# A helical minibinder against a bacterial exonuclease domain-containing protein

An arginine stood out at the chosen site on this bacterial exonuclease domain-containing protein, hydrogen-bonding to the backbone of an 82-residue minibinder where its first helix gave way to a loop. It belonged to an arginine-rich surface that also exposed several aromatic rings.

Target sequence: MKNFVAIDFETANYEPTSICSVGLVVVRGGEITQRMHRLVCPEPDYYIRRFSEQVHGIYPADTCGAPTFDAVWSEIVPWVEGLPFVAHNKAFDERVLRAACRMYGIDYTYGTFLCTLRQARRVIPRTSIANYRLPTVCAYLGIPFDRHHYALADAEGCARIALRLWGDEE

Starting binder sequence: NEEYEEANYEFLEKLADRIEYIAENSDMDEEILDKLVDELYEIVDELAVELRKAKPKKVQEIRKRYAEKFEEAIEKYKKLSQ

Folding the sequences together gives this model.
């Protein structure tokens, strides 16, 4: 797989519309061609303290002046149009994307949304790996990774996993 | 108040962790597993909204109802995978 967008969302709370950051890595011709990180004003605009303090380090002060998801997404679309999406445990990110698009009336059609967690389960024997979490799969493949829960770092880890685990698929 | 809010977040966290565990470790057929995981996230999403709106005295009823929905979804998809 040589042409795709790895994407990662962080959320402020348990509501699926509450995106507070987006990280994406565009891969074209098997090479990373674009890296993008954007803060997003979440909706509803409240933060679970544990998420800020123990997960992603994003606080209300960071996002109070940030654009809403619709503005951020309109900026992102030209870079990702026509490419399949990839995420680690895509069920989370696909759900969040759909919920945010529905909230803001965005009619965005993506083709394929692929999952590096599922692919890792297919191709890495369970006995060879402690678990299939993003940092563990990165370590297994020799991919440097040290900022888990930073959306751009997570997206880049995911992109590099995808390049390793799907081979030369087009 | 803070006490029941924290207990609500712990409950939601426990369910979200179970979804990730199921997605990582289940031996169900992958298509069936994908549908189960999607449905479990929908249950947790709805629960989060309901808990935010709920008065304190309704919280335990809501948690019980959604825990039952969660377990019923797991059982439904286990039967489909057999």
């Amino acid at each position: 797989m040589k042409n795709f967008v790895a994407i990662d969302f962080e959320t402020a709370n348990y509501e699926p519309t509450s995106i507070c950051s987006v990280g994406l890595v565009v891969v074209r011709g098997g090479e990373i061609t674009q890296r993008m990180h954007r803060l997003v004003c979440p909706e509803p605009d409240y933060y679970i303290r544990r998420f800020s303090e123990q997960v992603h380090g994003i606080y209300p002060a960071d996002t109070c002046g940030a654009p809403t998801f619709d503005a951020v997404w309109s900026e992102i679309v030209p870079w990702v149009e026509g490419l399949p999406f990839v995420a680690h445990n895509k069920a989370f990110d696909e759900r969040v994307l759909r919920a945010a698009c529905r909230m803001y009336g965005i009619d965005y059609t993506y083709g394929t949304f692929l999952c590096t967690l599922r692919q890792a389960r297919r191709v890495i024997p369970r006995t060879s790996i402690a678990n299939y979490r993003l940092p563990t799969v990165c370590a297994y493949l020799g991919i440097p990774f040290d900022r888990h829960h930073y959306a751009l770092a997570d997206a880049e880890g995911c992109a590099r996993i995808a390049l390793r685990l799907w081979g030369d698929e087009e | 108040n803070e006490e029941y809010e924290e207990a609500n977040y712990e409950f939601l966290e426990k369910l979200a962790d179970r979804i990730e565990y199921i997605a990582e470790n289940s031996d169900m057929d992958e298509e069936i597993l994908d549908k189960l995981v999607d449905e479990l996230y929908e249950i947790v999403d709805e629960l989060a909204v309901e808990l935010r709106k709920a008065k304190p005295k309704k919280v335990q009823e809501i948690r019980k109802r959604y825990a039952e929905k969660f377990e019923e979804a797991i059982e439904k998809y286990k039967k489909l995978s057999q």

All structures and binding outcomes described here were computed, and none was checked by experiment. Each trial mutated the binder in the best design so far and was judged against that design.

## The end of helix 1

In trial 1, Glu20→Asp was predicted to improve binding and was carried forward. The glutamate, on helix 1, had formed a salt bridge with target Arg133. Aspartate kept the charge but was one methylene shorter, and it gave up the bridge for a glancing contact with target Asn89. These contacts did not explain the gain.

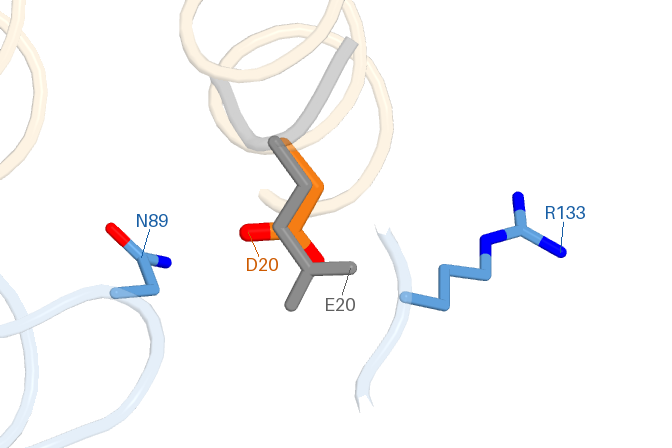
Glu20→Asp with target Asn89 and Arg133, showing the old side chain in gray, the new one in orange and target residues in blue. Dashes in these pictures mark polar contacts in a single prediction; only those that persist from model to model count as bonds in the text.

Trial 2, Ile22→Phe, gave a better predicted binder, which became the best design so far. Both the branched aliphatic side chain and the aromatic ring only grazed target Arg121. The larger residue may have altered the binder's own packing near the end of helix 1, but its contact with the target offered no explanation.

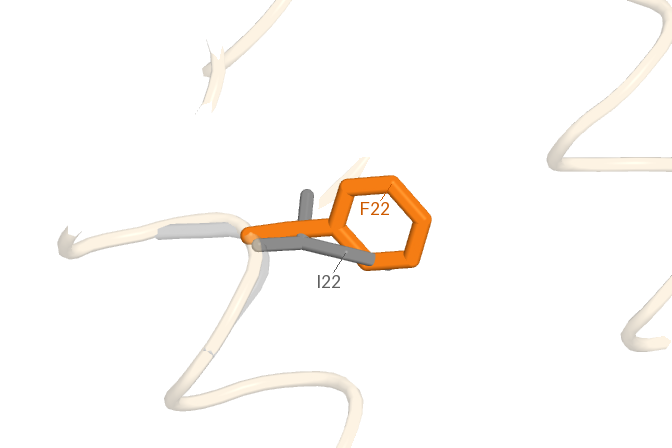
Ile22→Phe, with no target residue near enough to be drawn.

## Contacts around target Tyr14, Glu15 and Ile48

The predicted effect of Glu13→Asp/Leu33→Phe in trial 3 was strongly negative, and both mutations were discarded. On helix 1, Asp13 kept the salt bridge with target Arg50 and added hydrogen bonds to target Tyr14, but no longer lay against the arginine as glutamate had. On helix 2, Leu33 had brushed target Arg118 and Arg121, whereas phenylalanine brushed only Arg118. Elsewhere, binder Asp20 gained a hydrogen bond to target Asn89, and binder Arg52 lost its packing against target Glu15 and Pro44. The binder may have shifted on the surface, although neither mutation could be blamed alone.

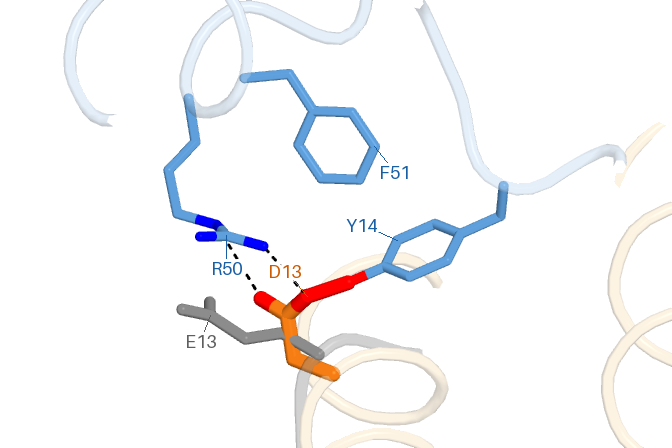
Glu13→Asp with target Tyr14, Arg50 and Phe51.

Val49→Ser, in trial 4, made a much poorer predicted binder and was dropped. The valine on helix 2 had rested against target Glu15, which the smaller, polar serine hardly reached. Binder Tyr9 picked up contact with target Tyr14, but the backbone of binder Ala23 lost its hydrogen bond to target Arg121. Position 49 plausibly needed enough bulk to cover the aliphatic portion of the target glutamate.

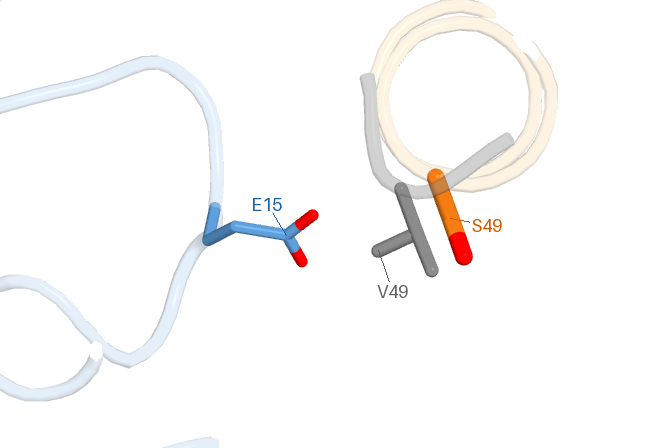
Val49→Ser beside target Glu15.

Trial 5 introduced Tyr9→Glu, which left predicted binding about the same, so tyrosine stayed. Either side chain at this helix 1 position lay against target Ile48. The methylenes of glutamate may have supplied enough nonpolar surface to stand in for the ring.

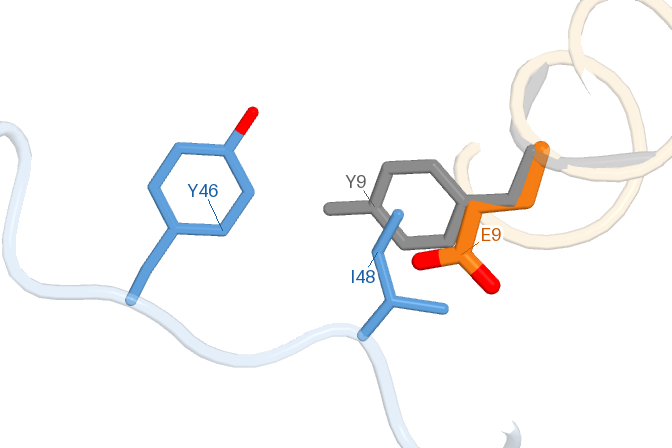
Tyr9→Glu with target Tyr46 and Ile48.

## The middle of helix 2

In trial 6, the predicted effect of Asp34→Glu was neutral, and the mutation was not retained. Aspartate had formed a salt bridge with target Arg118, and the longer glutamate reached target Lys90 as well. Binder Glu30 also gained a bridge to Arg118. The extra charge pairs brought no evident benefit, perhaps because exposed salt bridges compete with water.

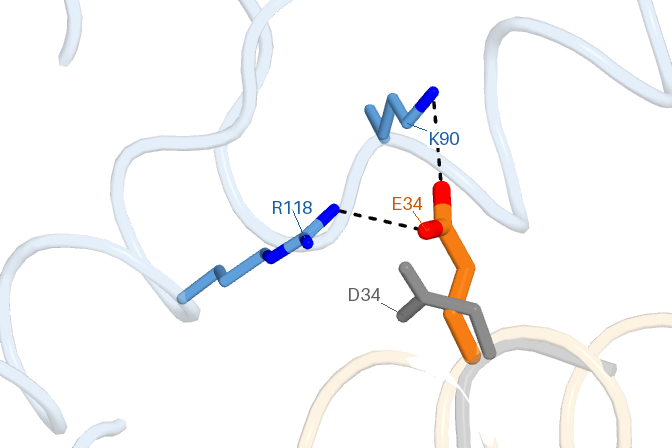
Asp34→Glu with target Lys90 and Arg118.

Tyr41→Arg, tested in trial 7, was predicted to impair binding severely and was rejected. The tyrosine had packed against target Ala91, Phe92 and Arg95 while hydrogen-bonding to target Asn89. The arginine could not be placed reliably, so its contacts were uncertain. Removing a well-seated ring and bringing a positive charge near Arg95 were both plausible costs.

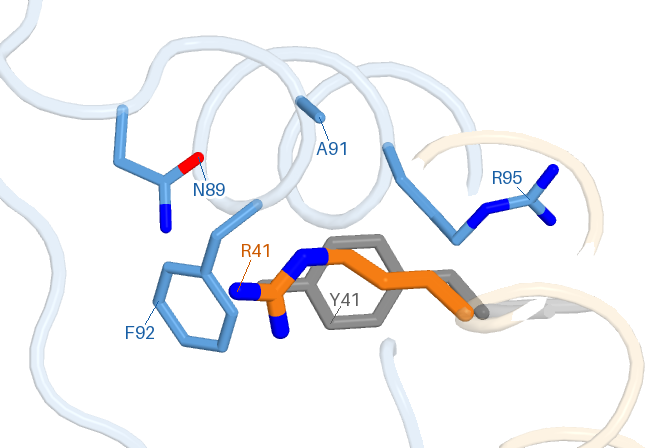
Tyr41→Arg with target Asn89, Ala91, Phe92 and Arg95.

Trial 8, Tyr41→Phe, also yielded a far poorer predicted binder, and tyrosine was kept. Phenylalanine preserved the packing against target Ala91, Phe92 and Arg95, but without a hydroxyl it could not hydrogen-bond to target Asn89. Because the two side chains differ only in that group, the comparison suggested that aromatic packing was insufficient here without the polar link.

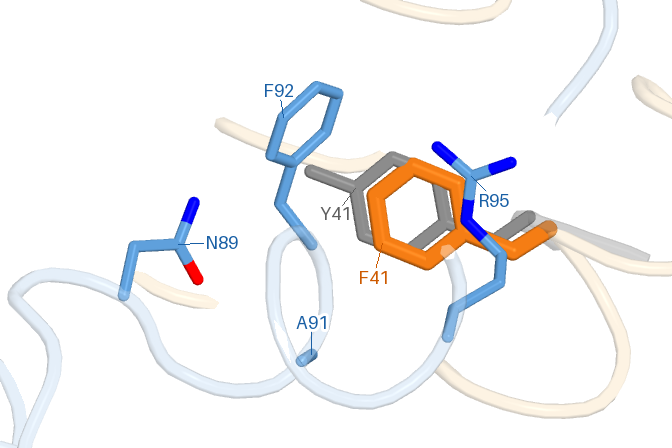
Tyr41→Phe with target Asn89, Ala91, Phe92 and Arg95.

## Helix 1 and the turn into helix 2

In trial 9, Ala23→Gln/Glu24→Gln was predicted to improve binding, and the pair joined Asp20 and Phe22 in the best design so far. Ala23 had engaged target Arg121 through its backbone. Glutamine kept that bond, added hydrogen bonds to target Asn89 and Arg118, and lay against target Leu117. At position 24, a salt bridge with target Arg133 and a backbone bond to Arg121 gave way to a hydrogen bond with the backbone of target Tyr132 and packing against Tyr132 and Arg133.

Nearby, binder Asp20 formed a salt bridge with Arg133, the backbone of binder Phe22 bonded to Arg121, and binder Leu33 settled against Arg118. Glutamine can both donate and accept hydrogen bonds, which may have suited this mixture of polar side chains and exposed backbone. The contribution of each mutation could not be separated.

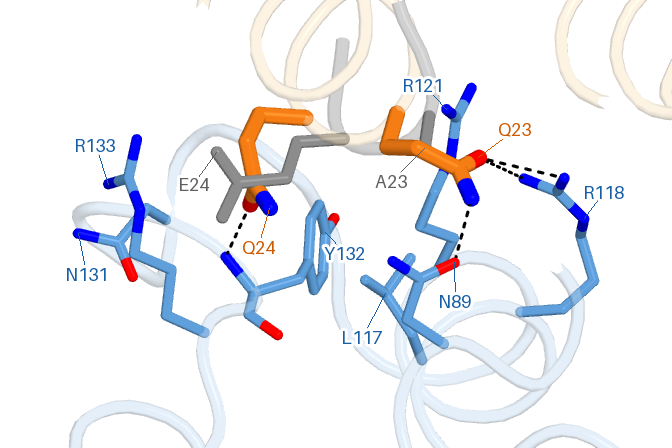
Ala23→Gln/Glu24→Gln with target Asn89, Leu117, Arg118, Arg121, Tyr132 and Arg133.

Leu12→Ile, in trial 10, was expected neither to help nor to hurt and was not adopted. Both isomers packed from helix 1 against target Tyr14, although binder Gln23 lost its contact with target Leu117. The tyrosine ring apparently accepted either shape of hydrophobic partner.

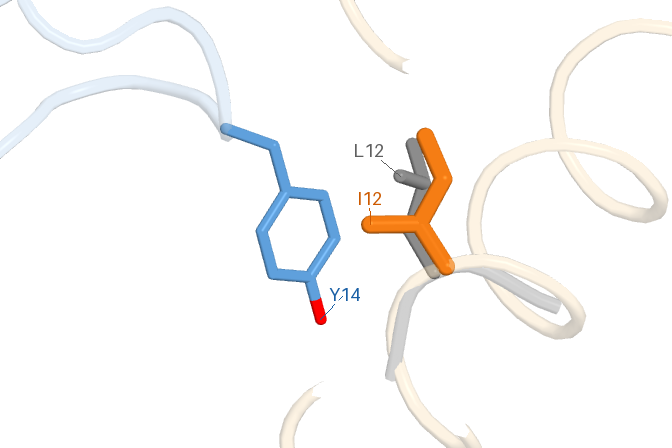
Leu12→Ile beside target Tyr14.

Trial 11, Glu30→Gln, made no appreciable difference to predicted binding, so glutamate remained. Early in helix 2, Glu30 had lain against target Arg118 and Arg122 and formed a salt bridge with the latter. The neutral amide kept the Arg118 contact and hydrogen-bonded to target Arg121 instead. Binder Phe22 lost its backbone bond to Arg121, and binder Gln23 lost its contacts with target Leu117 and Arg118. The bridge to Arg122 therefore appeared dispensable.

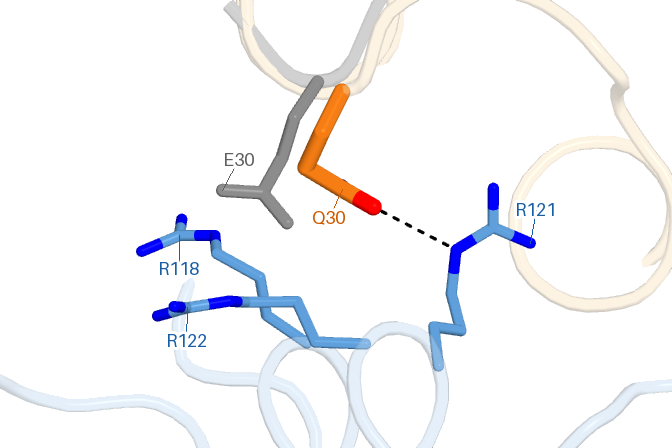
Glu30→Gln with target Arg118, Arg121 and Arg122.

With Asn25→Tyr in trial 12, predicted binding was essentially unchanged, and the mutation was set aside. Asparagine, at the end of helix 1, had hydrogen-bonded to target Arg126. Tyrosine did so through its backbone, as did binder Ser26 in the adjoining loop. Binder Gln24 gained a bond to the backbone of target Arg133, while binder Gln23 drew away from target Leu117. Main-chain bonding may have compensated for the missing amide.

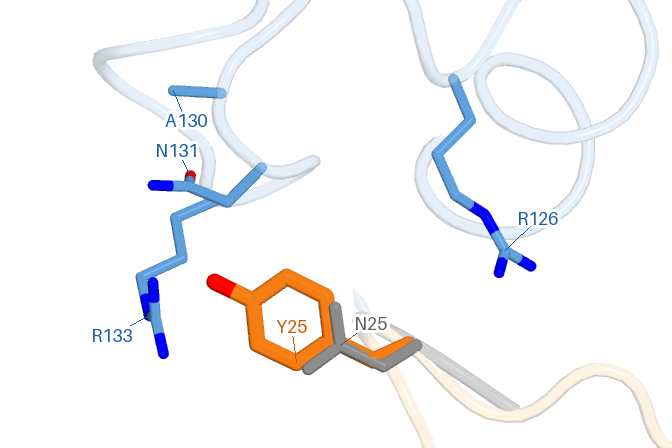
Asn25→Tyr with target Arg126, Ala130, Asn131 and Arg133.

Glu30→Gly, in trial 13, had a neutral predicted effect and was not kept. Removing the side chain abolished the contacts with target Arg122 and left only a faint one with target Arg118. That arginine also lost its hydrogen bond to binder Gln23 and its packing with binder Leu33, but gained packing with binder Asp34. As with glutamine, the result implied that Glu30 contributed less than its contacts suggested.

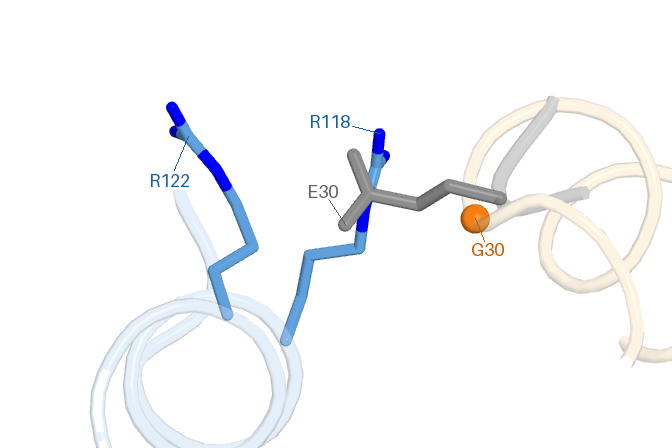
Glu30→Gly with target Arg118 and Arg122.

## The binding faces of both helices

In trial 14, Phe22→Trp/Tyr41→Ile was expected to hurt binding greatly, and neither mutation was carried forward. Tryptophan made no persistent contact with the target, forfeiting the backbone bond to target Arg121. Isoleucine still met target Ala91 and Arg95, but lost both the Phe92 packing and the Asn89 hydrogen bond.

The changes spread along the interface. Binder Tyr9 moved from target Tyr46 to Tyr14, binder Gln23 lost target Leu117 and Arg118, and binder Glu30 and Asp34 gained contacts with target Arg121 and Arg118, respectively. The outcome agreed with the earlier replacements of Tyr41, although a cost from tryptophan could not be excluded.

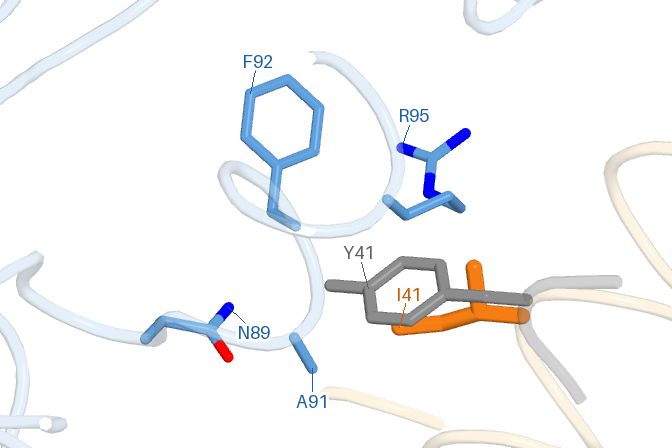
Tyr41→Ile with target Asn89, Ala91, Phe92 and Arg95.

Trial 15, Asp45→Glu/Val49→Arg, gave a comparable predicted binder and was not pursued. On helix 2, Glu45 kept the contact with target Pro16 and the salt bridge with target Arg95, though it no longer packed against that arginine. Arg49 preserved the packing against target Glu15 and added a salt bridge to it. Unlike serine, arginine has a long aliphatic stem, which may have substituted for valine.

Binder Asp38 and Val44 gained contacts with target Arg95 and Tyr14, respectively, while binder Tyr9 and Gln24 lost packing against target Tyr46 and Arg133. A backbone bond to target Arg121 passed from binder Phe22 to Gln24. These gains and losses may have cancelled.

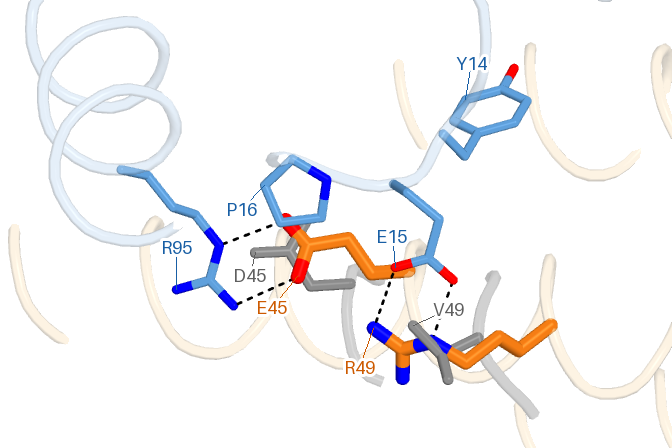
Asp45→Glu/Val49→Arg with target Tyr14, Glu15, Pro16 and Arg95.

Glu30→Asp, in trial 16, was predicted neither to improve nor to impair binding, and glutamate again stayed. The shorter acid retained the packing against target Arg118 and the salt bridge with target Arg122. Packing against Arg122 disappeared, as did the backbone bond from binder Phe22 to target Arg121. This tolerance was consistent with the glutamine and glycine variants.

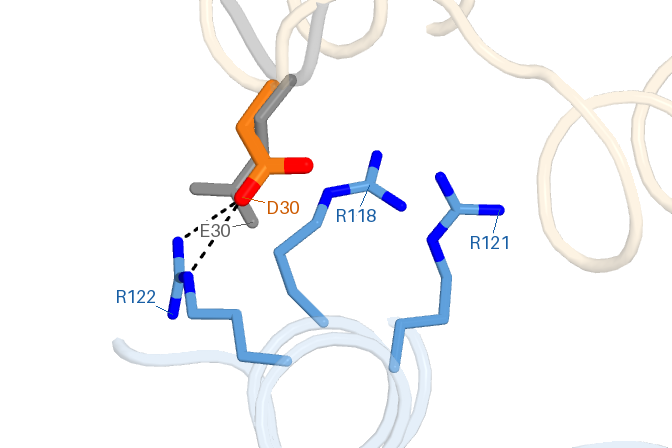
Glu30→Asp with target Arg118, Arg121 and Arg122.

In trial 17, the predicted effect of Glu13→Lys was negligible, leaving the best design so far in place. Reversing the charge on helix 1 removed the salt bridge with target Arg50, and lysine lay against that arginine instead. The bridge thus seemed unnecessary in this design. Aspartate had kept it in the much poorer variant of trial 3, so reach may have mattered more than charge, but the accompanying mutation at position 33 left that uncertain.

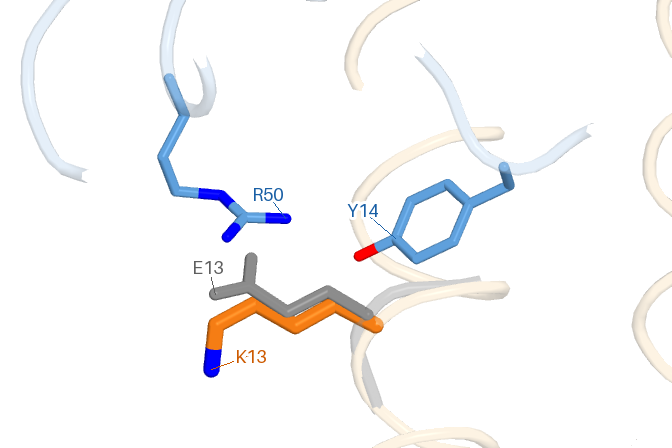
Glu13→Lys with target Tyr14 and Arg50.

## The interface as a whole

The best design overall emerged from trial 9 and carried Glu20→Asp/Ile22→Phe/Ala23→Gln/Glu24→Gln. It was a far better predicted binder than the starting design, and its interface was modelled with confidence.

Final binder sequence: NEEYEEANYEFLEKLADRIDYFQQNSDMDEEILDKLVDELYEIVDELAVELRKAKPKKVQEIRKRYAEKFEEAIEKYKKLSQ

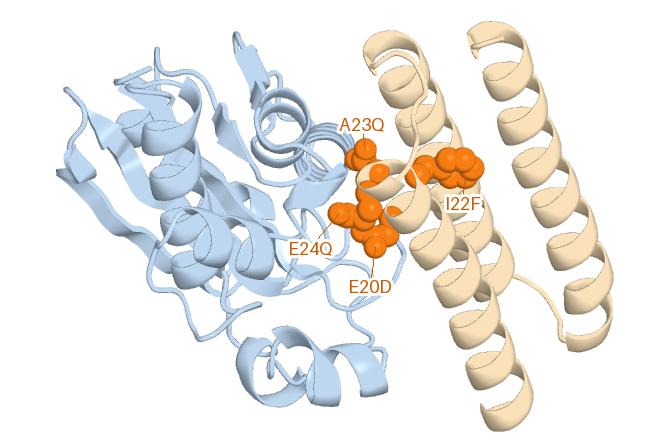
The final complex, with the target in pale blue, the binder in pale orange and the side chains that differ from the start as orange spheres.

On helix 2 of the binder, the predictions favored tyrosine at position 41, with its ring against target Ala91, Phe92 and Arg95 and its hydroxyl bonded to Asn89. They also favored a side chain at position 49 large enough to cover target Glu15, either valine or, in the company of Glu45, arginine. All the predicted gains arose near the end of helix 1. Aspartate at 20 and phenylalanine at 22 helped for reasons their contacts did not reveal, and paired glutamines at 23 and 24 extended hydrogen bonding to target Asn89, Arg118 and the Tyr132 backbone.

Binder positions 9, 12, 25, 30 and 34 tolerated the replacements tried, as position 13 did lysine, and adding or removing a salt bridge was a poor guide to the outcome despite the target's many arginines. The predictions argued against replacing Tyr41, even with phenylalanine, against shrinking Val49 to serine, and against combining Asp13 with Phe33. They favored a binder that kept the packing and tyrosine hydrogen bond of helix 2 while presenting long, neutral amides at the end of helix 1.